The target is the bacterial addiction module toxin RelE.

Target sequence: MSWKWCFTEKSENQFRKLDKAIRKRVINKLDLWCKSEKPLNFAESLVNSELGSYRFRVGDWRIIIDVEEEMIVILSVGHRREIYK

Starting nanobody sequence: QVQLQESGGGLVQAGGSLRLSCTTSGFTSSRSADSWFRQAPGEEREFVGAIATFIGFDDYADSVKGRFTISRDNAKNTFYLQMNSLKTEDTAVYYCAKNVGGQVTRDEDGYDYWGQGTQVTVSS

The predicted pose of the binder on its target:
Amino acid sequence: MSWKWCFTEKSENQFRKLDKAIRKRVINKLDLWCKSEKPLNFAESLVNSELGSYRFRVGDWRIIIDVEEEMIVILSVGHRREIYK
Amino acid sequence: QVQLQESGGGLVQAGGSLRLSCTTSGFTSSRSADSWFRQAPGEEREFVGAIATFIGFDDYADSVKGRFTISRDNAKNTFYLQMNSLKTEDTAVYYCAKNVGGQVTRDEDGYDYWGQGTQVTVSS
Repeated sequence: MSWKWCFTEKSENQFRKLDKAIRKRVINKLDLWCKSEKPLNFAESLVNSELGSYRFRVGDWRIIIDVEEEMIVILSVGHRREIYK
Repeated sequence: QVQLQESGGGLVQAGGSLRLSCTTSGFTSSRSADSWFRQAPGEEREFVGAIATFIGFDDYADSVKGRFTISRDNAKNTFYLQMNSLKTEDTAVYYCAKNVGGQVTRDEDGYDYWGQGTQVTVSS
């Protein structure tokens, strides 16, 4: 089965506030990562974080996720200077 | 069960405009990705464009960018392909497709449901 992704209501609201070019880059990366055999190889584990289980990077932007089976659940999206607050 | 049905295809002169519709039954959500693909005779099916309005996203193939626009009407459970400045190379069977989880992609394998196709023929 191939990997999939979905947004939560919180993360979709955050995503809509991104610049159009950044939105395209993030979607392109998610598509590329989910076509790979092991998408989490492109992510970092977040140890003891209430934010989520893993983090992807797209330039200065961060995508915080949880994983449910082969579904990437996007919990938050934001600039590296803001997303950890 | 989810079903998609295209309409609005036909014969049009080059330089003209045409609007295709894709009506969805058995599914109602603003959080889907809505797309159009096309297939000319002897060619592979190719991506035309997609939108995911709920996240403010659109994407179009370079060959149609600036001429084609996808929109949706949630009240009618329908999305559209507005085609302007049509060229003979736009002649194809056009298919609508939907990803019910909102996952937008250029890859046809990423879409869950498909229409049967509608013929668009652009004459010179």

All structures and effects on binding described here are computed predictions, not laboratory measurements.

Q: What happens when the binder's CDR2 gets the edit Asp58 to Gln?

A: The edit is predicted to weaken binding greatly. Asp58 forms a salt bridge with the target's Lys20, and with Gln there the binder has no reliably predicted position on RelE. A neutral amide cannot replace that charge pairing, which may explain the loss. The starting design stays the parent, meaning the best design so far, on which the next variant is built and against which it is judged.

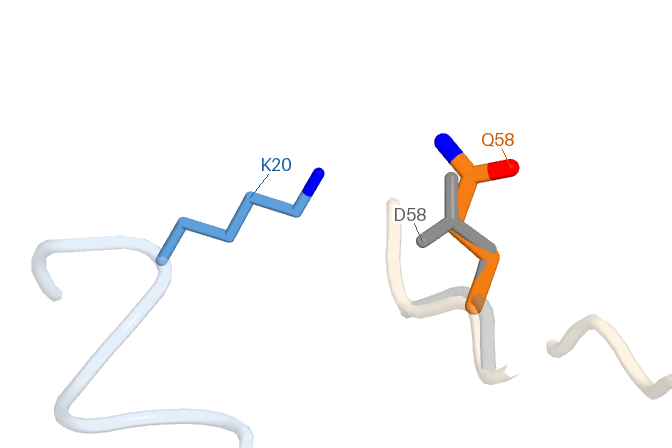
Asp58 to Gln is laid onto the parent's pose, with the old side chain gray, the new one orange and the target's Lys20 blue. The close-ups each come from a single predicted structure, whose polar contacts are dashed; the discussion ignores those that don't recur across predictions.

Q: What about Asp58 to Ser, together with Val104 to Thr in CDR3?

A: This pair is predicted to weaken binding, and the parent stays. Ser removes the charge that faces the target's Lys20, while Thr puts a hydroxyl where Val104 rests against the target's hydrophobic Ile27. Either could be costly, but the variant's pose is too uncertain to tell.

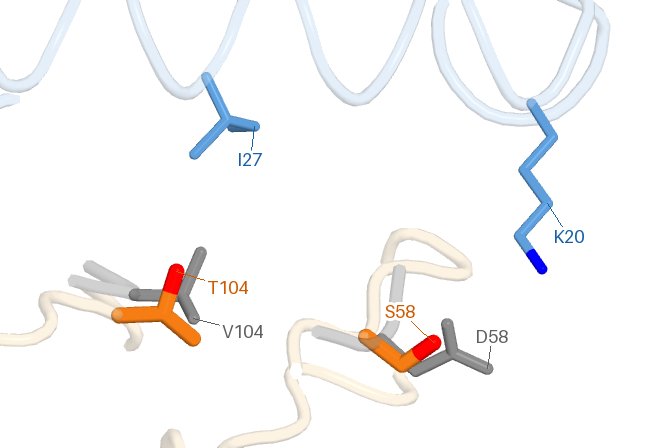
Val104 to Thr and Asp58 to Ser are shown with the target's Lys20 and Ile27.

Q: How does Gln103 to Phe, in CDR3, fare?

A: Predicted binding is much weaker, so the edit is dropped. Gln103 lies against Lys4 and Trp5 on a target strand and hydrogen bonds to the backbone of Trp5. With Phe, no dependable pose emerges. A rigid ring may fit along this strand less easily than a slender, flexible chain.

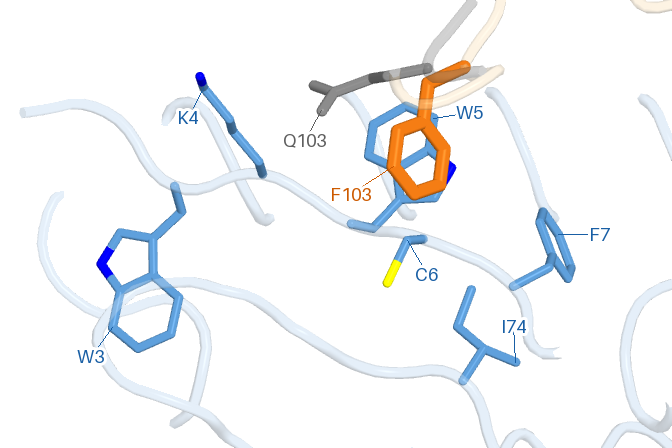
Gln103 to Phe is laid onto the parent's pose beside target residues including Trp3, Lys4, Trp5 and Phe7.

Q: What do Phe54 to Tyr and Gly56 to Glu, both in CDR2, do together?

A: They are predicted to strengthen binding greatly, and this variant becomes the parent. Tyr54 keeps the old contact with the target's Glu12 and the backbone hydrogen bond to its Arg16, and now also reaches its Phe7. Glu56 preserves a backbone hydrogen bond to the target's Arg23 and adds a side chain that lies against Arg16. An acidic residue plausibly suits this arginine-rich helical surface, though the gain cannot be assigned to either edit alone.

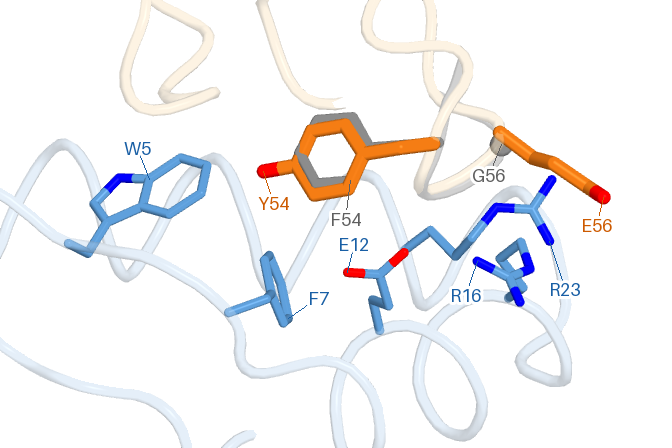
Phe54 to Tyr and Gly56 to Glu appear with the target's Trp5, Phe7, Glu12, Arg16 and Arg23.

Q: What follows from Ile55 to Thr in CDR2 and Thr105 to Pro in CDR3?

A: Binding is expected to weaken, and neither edit is kept. Ile55 nestles against the target's Phe7, Glu12 and Phe15, and Thr105 hydrogen bonds to the target's Asp31. The variant adopts a different pose in which neither new residue holds a consistent contact. Thr offers the aromatic rings less hydrophobic surface and Pro has no hydroxyl, so both may contribute.

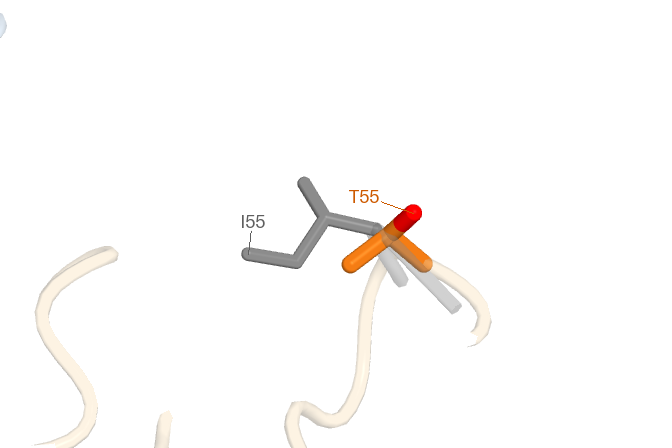
Ile55 to Thr is shown with the old binder laid onto the new pose and no target residue near enough to draw.

Q: Does Asp109 to Asn, in CDR3, make a difference?

A: It is predicted to strengthen binding, and it joins the parent. Asp109 only grazes the target's Met1, and Asn109 has no lasting contact with RelE. The edit removes a negative charge with little change in shape, but the contacts do not explain the gain.

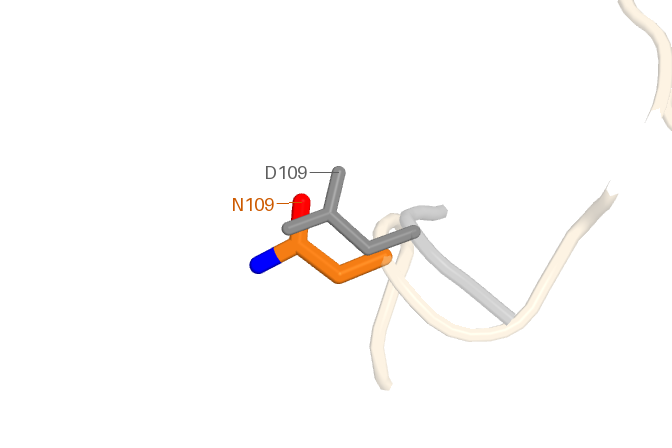
Asp109 to Asn is shown with no target residue close enough to draw.

Q: How about Ile55 to Phe with Asp59 to Glu, both in CDR2?

A: Modelled binding weakens sharply, leaving the parent unchanged. Ile55 fits against the target's Phe7, Glu12 and Phe15, whereas Asp59 just brushes its Lys24. The variant cannot be placed with confidence. Crowding by the larger ring is a reasonable guess, although the longer acid may also matter.

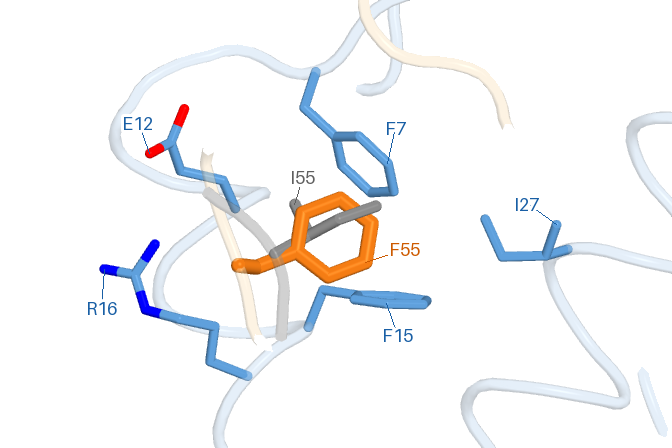
Ile55 to Phe is laid onto the parent's pose among the target's Phe7, Glu12, Phe15, Arg16 and Ile27.

Q: What is the effect of Tyr54 to Pro plus Ile55 to Gln?

A: The pair is predicted to weaken binding greatly and is set aside. In the parent, these neighbours together touch the target's Phe7, Glu12 and Phe15, and the backbone of Tyr54 hydrogen bonds to its Arg16. The variant sits differently, with neither position steadily engaged. Pro restricts the backbone and Gln is polar, so the loop probably loses both shape and hydrophobic surface.

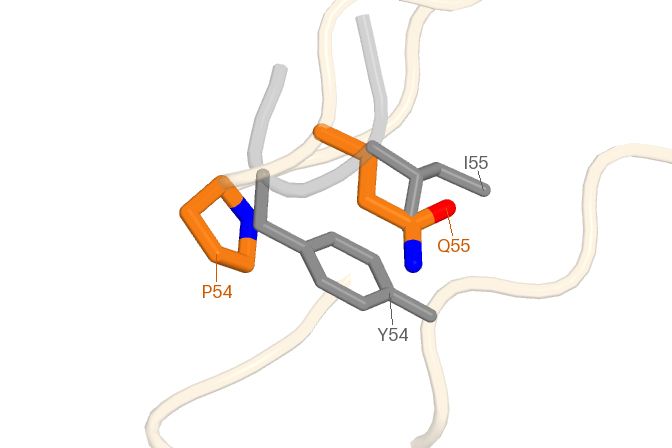
Tyr54 to Pro and Ile55 to Gln are shown with the old binder laid onto the new pose and no target residue within drawing range.

Q: What if Arg31 to Ser, in CDR1, is combined with Tyr54 to Phe?

A: Much weaker binding is predicted, with no trustworthy pose, and the parent stands. Both original residues meet the target's Glu12, Arg31 through a salt bridge and Tyr54 through packing. Ser cannot supply the positive charge, and Phe lacks the ring's hydroxyl. The lost charge pair is a plausible cause, but it is not tested alone.

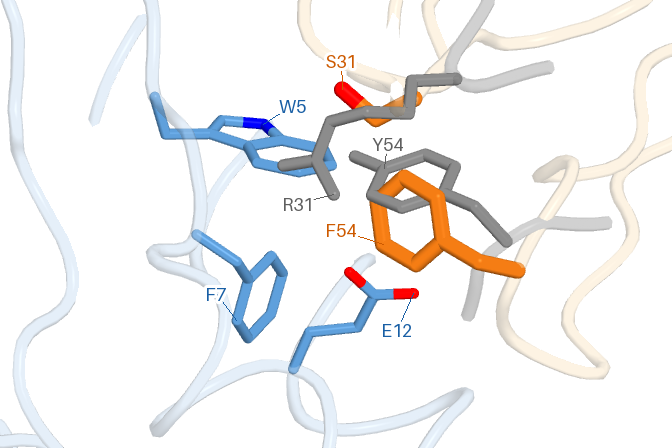
Arg31 to Ser and Tyr54 to Phe appear with the target's Trp5, Phe7 and Glu12.

Q: And Tyr54 to Phe with Val104 to Arg?

A: This combination is also predicted to weaken binding greatly, so it is discarded. In the current parent, Val104 leans on the target's Trp5 and Tyr54 on its Glu12. The variant has no clear placement. A long, positive Arg may be a poor substitute for a compact hydrophobic residue on so basic a target, though the missing Tyr hydroxyl could share the blame.

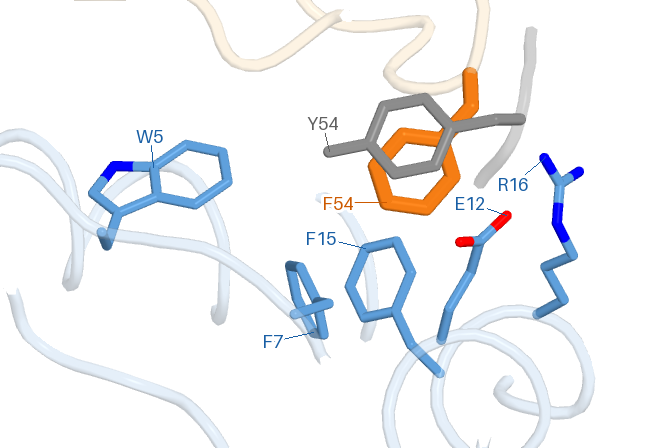
Tyr54 to Phe is shown beside the target's Trp5, Phe7, Glu12, Phe15 and Arg16.

Q: How does CDR3 respond to Gln103 to Ile and Thr105 to Asn?

A: Computed binding falls steeply, and the parent is retained. Gln103 packs along the target's Lys4 and Trp5 and bonds to the Trp5 backbone, while Thr105 bonds to its Asp31. The new pose is too doubtful for its contacts to be read. Ile branches close to the backbone and Asn places its polar group differently from Thr, so either might spoil the fit.

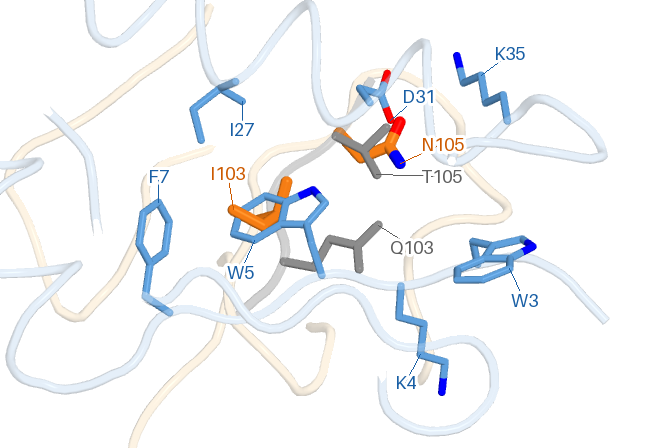
Gln103 to Ile and Thr105 to Asn are laid onto the parent's pose near target residues including Lys4, Trp5, Asp31 and Lys35.

Q: What comes of Gln103 to Met with Arg106 to Thr, also in CDR3?

A: These edits are predicted to strengthen binding, and both are carried forward. Met103 still lies against the target's Lys4 and Trp5, although the hydrogen bond to Trp5 is gone. Arg106 has no stable partner on RelE, whereas Thr106 hydrogen bonds to the target's Asp31 and Lys35 and adds a backbone bond to Asp31. Elsewhere, the binder's Phe57 gains contact with the target's Arg23, and its Val104 leaves Trp5. The new bonds to the helix are an appealing explanation, but the two edits are not separated.

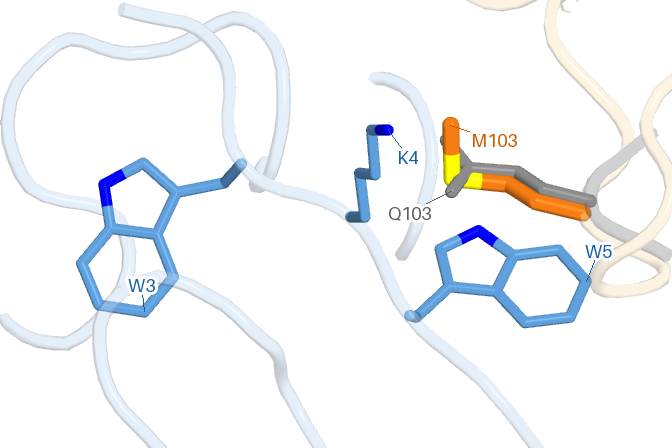
Gln103 to Met is shown with the target's Trp3, Lys4 and Trp5.

Q: What does Phe57 to Tyr do in CDR2?

A: One added hydroxyl is predicted to weaken binding greatly, so Phe57 stays. Both rings lie against the target's Arg23, Lys24 and Ile27. The variant even loses a close approach of like charges, between the binder's framework Lys65 and the target's Lys24. Partly burying a hydroxyl could carry a cost, but the contacts do not account for this result.

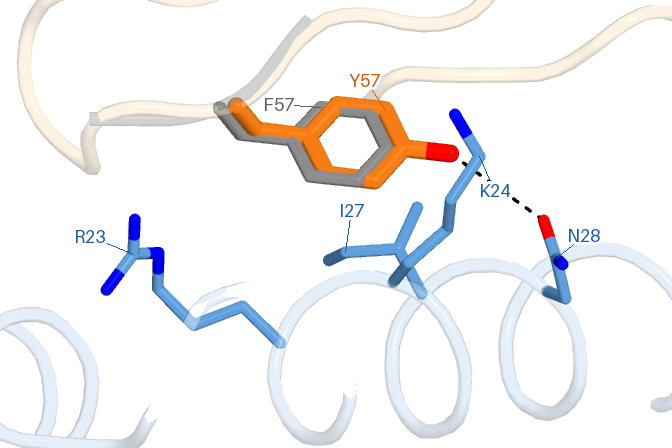
Phe57 to Tyr appears with the target's Arg23, Lys24, Ile27 and Asn28.

Q: Where do Glu56 to Gly and Met103 to Phe lead?

A: They lead to far weaker predicted binding and are not kept. Gly56 retains the backbone bond to the target's Arg23 but has no side chain to lay against its Arg16. Phe103 touches the target's Lys4 and Trp5, as Met does. The binder's Tyr54 and Phe57 also lose contact with the target's Phe7 and Arg23, respectively, which suggests a wider loosening of CDR2.

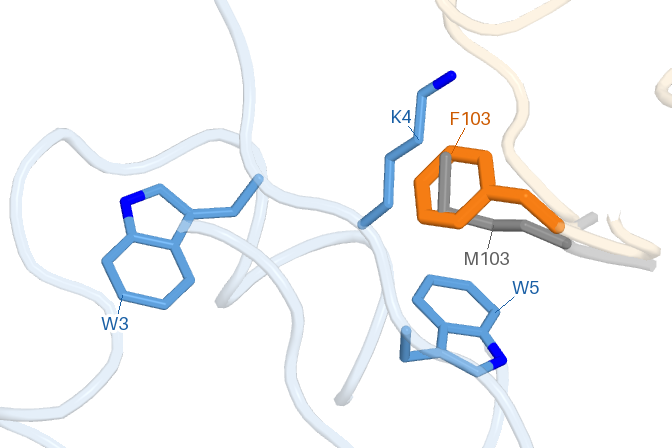
Met103 to Phe is shown beside the target's Trp3, Lys4 and Trp5.

Q: What about Ile55 to Leu alongside Thr106 to Pro?

A: The variant is predicted to weaken binding by a wide margin, and the parent remains. Leu55 keeps the contacts with the target's Phe7, Glu12 and Phe15 and adds its Trp5, though the binder's Tyr54 loses Phe7. Pro106 merely skims the target's Asp31. With neither a hydroxyl nor a backbone NH, it cannot reproduce Thr's bonds to Asp31 and Lys35, which is probably part of the cost.

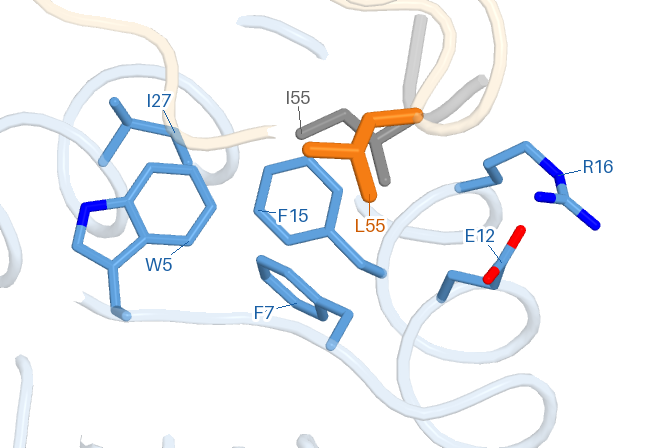
Ile55 to Leu appears among the target's Trp5, Phe7, Glu12, Phe15, Arg16 and Ile27.

Q: How do Tyr54 to Trp and Met103 to Tyr compare with the parent?

A: Binding is expected to be much weaker, so both are dropped. Tyr54 sits against the target's Phe7 and Glu12, and Met103 against its Lys4 and Trp5. With both enlarged, the binder finds no convincing pose. One or both sites may lack room for the extra bulk.

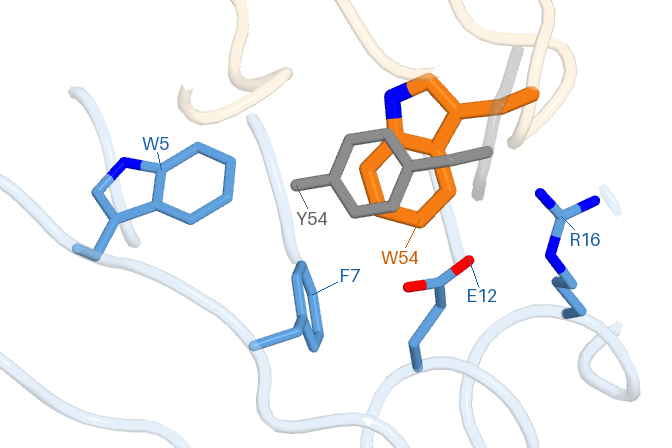
Tyr54 to Trp is shown with the target's Trp5, Phe7, Glu12 and Arg16.

Q: What happens with Tyr54 to Phe and Glu56 to Gly, which restore the starting CDR2?

A: The reversal is predicted to weaken binding greatly, and the parent holds. The backbone bonds to the target's Arg16 and Arg23 survive, but Phe54 no longer reaches its Phe7 and Gly56 gives up the packing against Arg16. This mirrors the earlier gain and suggests that the pair still matters after the CDR3 edits.

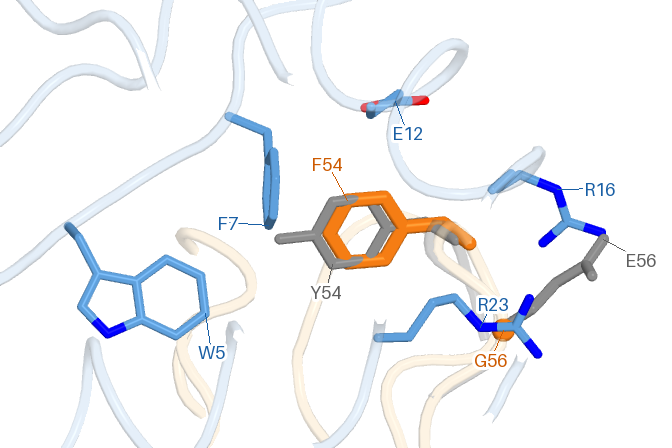
Tyr54 to Phe and Glu56 to Gly appear with the target's Trp5, Phe7, Glu12, Arg16 and Arg23.

Q: How do Ile55 to Phe and Asp59 to Glu fare on the present parent?

A: Once again they are predicted to weaken binding greatly, and neither is adopted. Ile55 still meets the target's Phe7, Glu12 and Phe15, while Asp59 now forms a salt bridge with its Lys24. The variant's pose is unreliable. Phe may be too bulky, and Glu, despite keeping the charge, may hold it at an awkward distance.

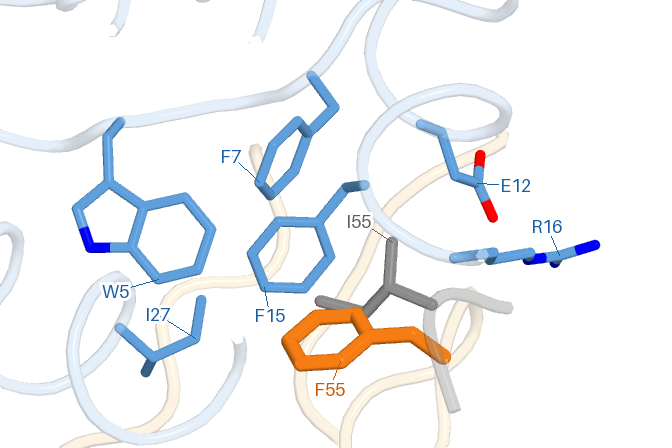
Ile55 to Phe is shown among the target's Trp5, Phe7, Glu12, Phe15, Arg16 and Ile27.

The best design overall carries Phe54 to Tyr, Gly56 to Glu, Gln103 to Met, Arg106 to Thr and Asp109 to Asn. It is predicted to bind much more strongly than the starting nanobody, and its interface is modelled with confidence.

Final sequence: QVQLQESGGGLVQAGGSLRLSCTTSGFTSSRSADSWFRQAPGEEREFVGAIATYIEFDDYADSVKGRFTISRDNAKNTFYLQMNSLKTEDTAVYYCAKNVGGMVTTDENGYDYWGQGTQVTVSS

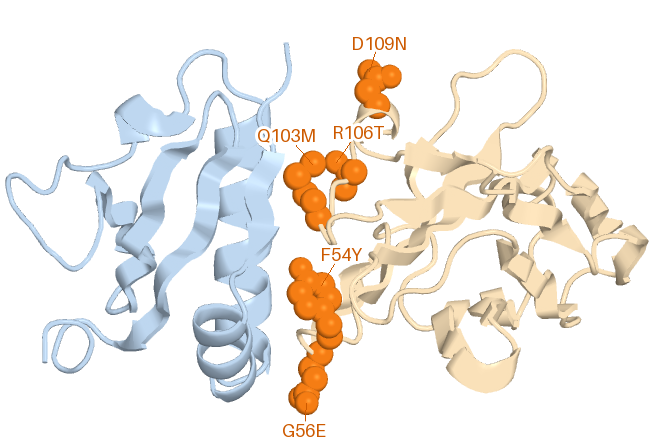
The whole final complex shows the target in pale blue and the binder in pale orange, with side chains that differ from the start as orange spheres.

Against RelE, the predictions favor a closely fitted CDR2. Binder position 55 does best with Ile against the target's Phe7 and Phe15, and position 57 with a plain Phe ring across its Arg23, Lys24 and Ile27. Tyr54 and Glu56 are favored as a pair, adding contact with the target's Phe7 and Arg16 while their backbones bond to its Arg16 and Arg23.

Around that core, they favor complementary charges: the binder's Arg31 opposite the target's Glu12, and its Asp59 opposite the target's Lys24. The binder's Asp58 also seems worth keeping, although its early salt bridge is not among the final contacts. In CDR3, the preferred pattern is a flexible, unbranched chain at 103 along the target's Lys4 and Trp5, a small hydrophobic residue at 104 by its Ile27, and threonines at 105 and 106 for hydrogen bonds to the helix carrying Asp31 and Lys35. Neutral Asn is preferred to Asp at binder position 109, for no evident structural reason.

The predictions argue against aromatic rings at binder position 103, a hydroxyl on the ring at 57 and a neutral residue at 58. Variants with larger rings at 54 or 55, polar residues at 55 or 104, or Pro at 54, 105 or 106 also fare poorly, though those warnings rest on paired edits and are less certain.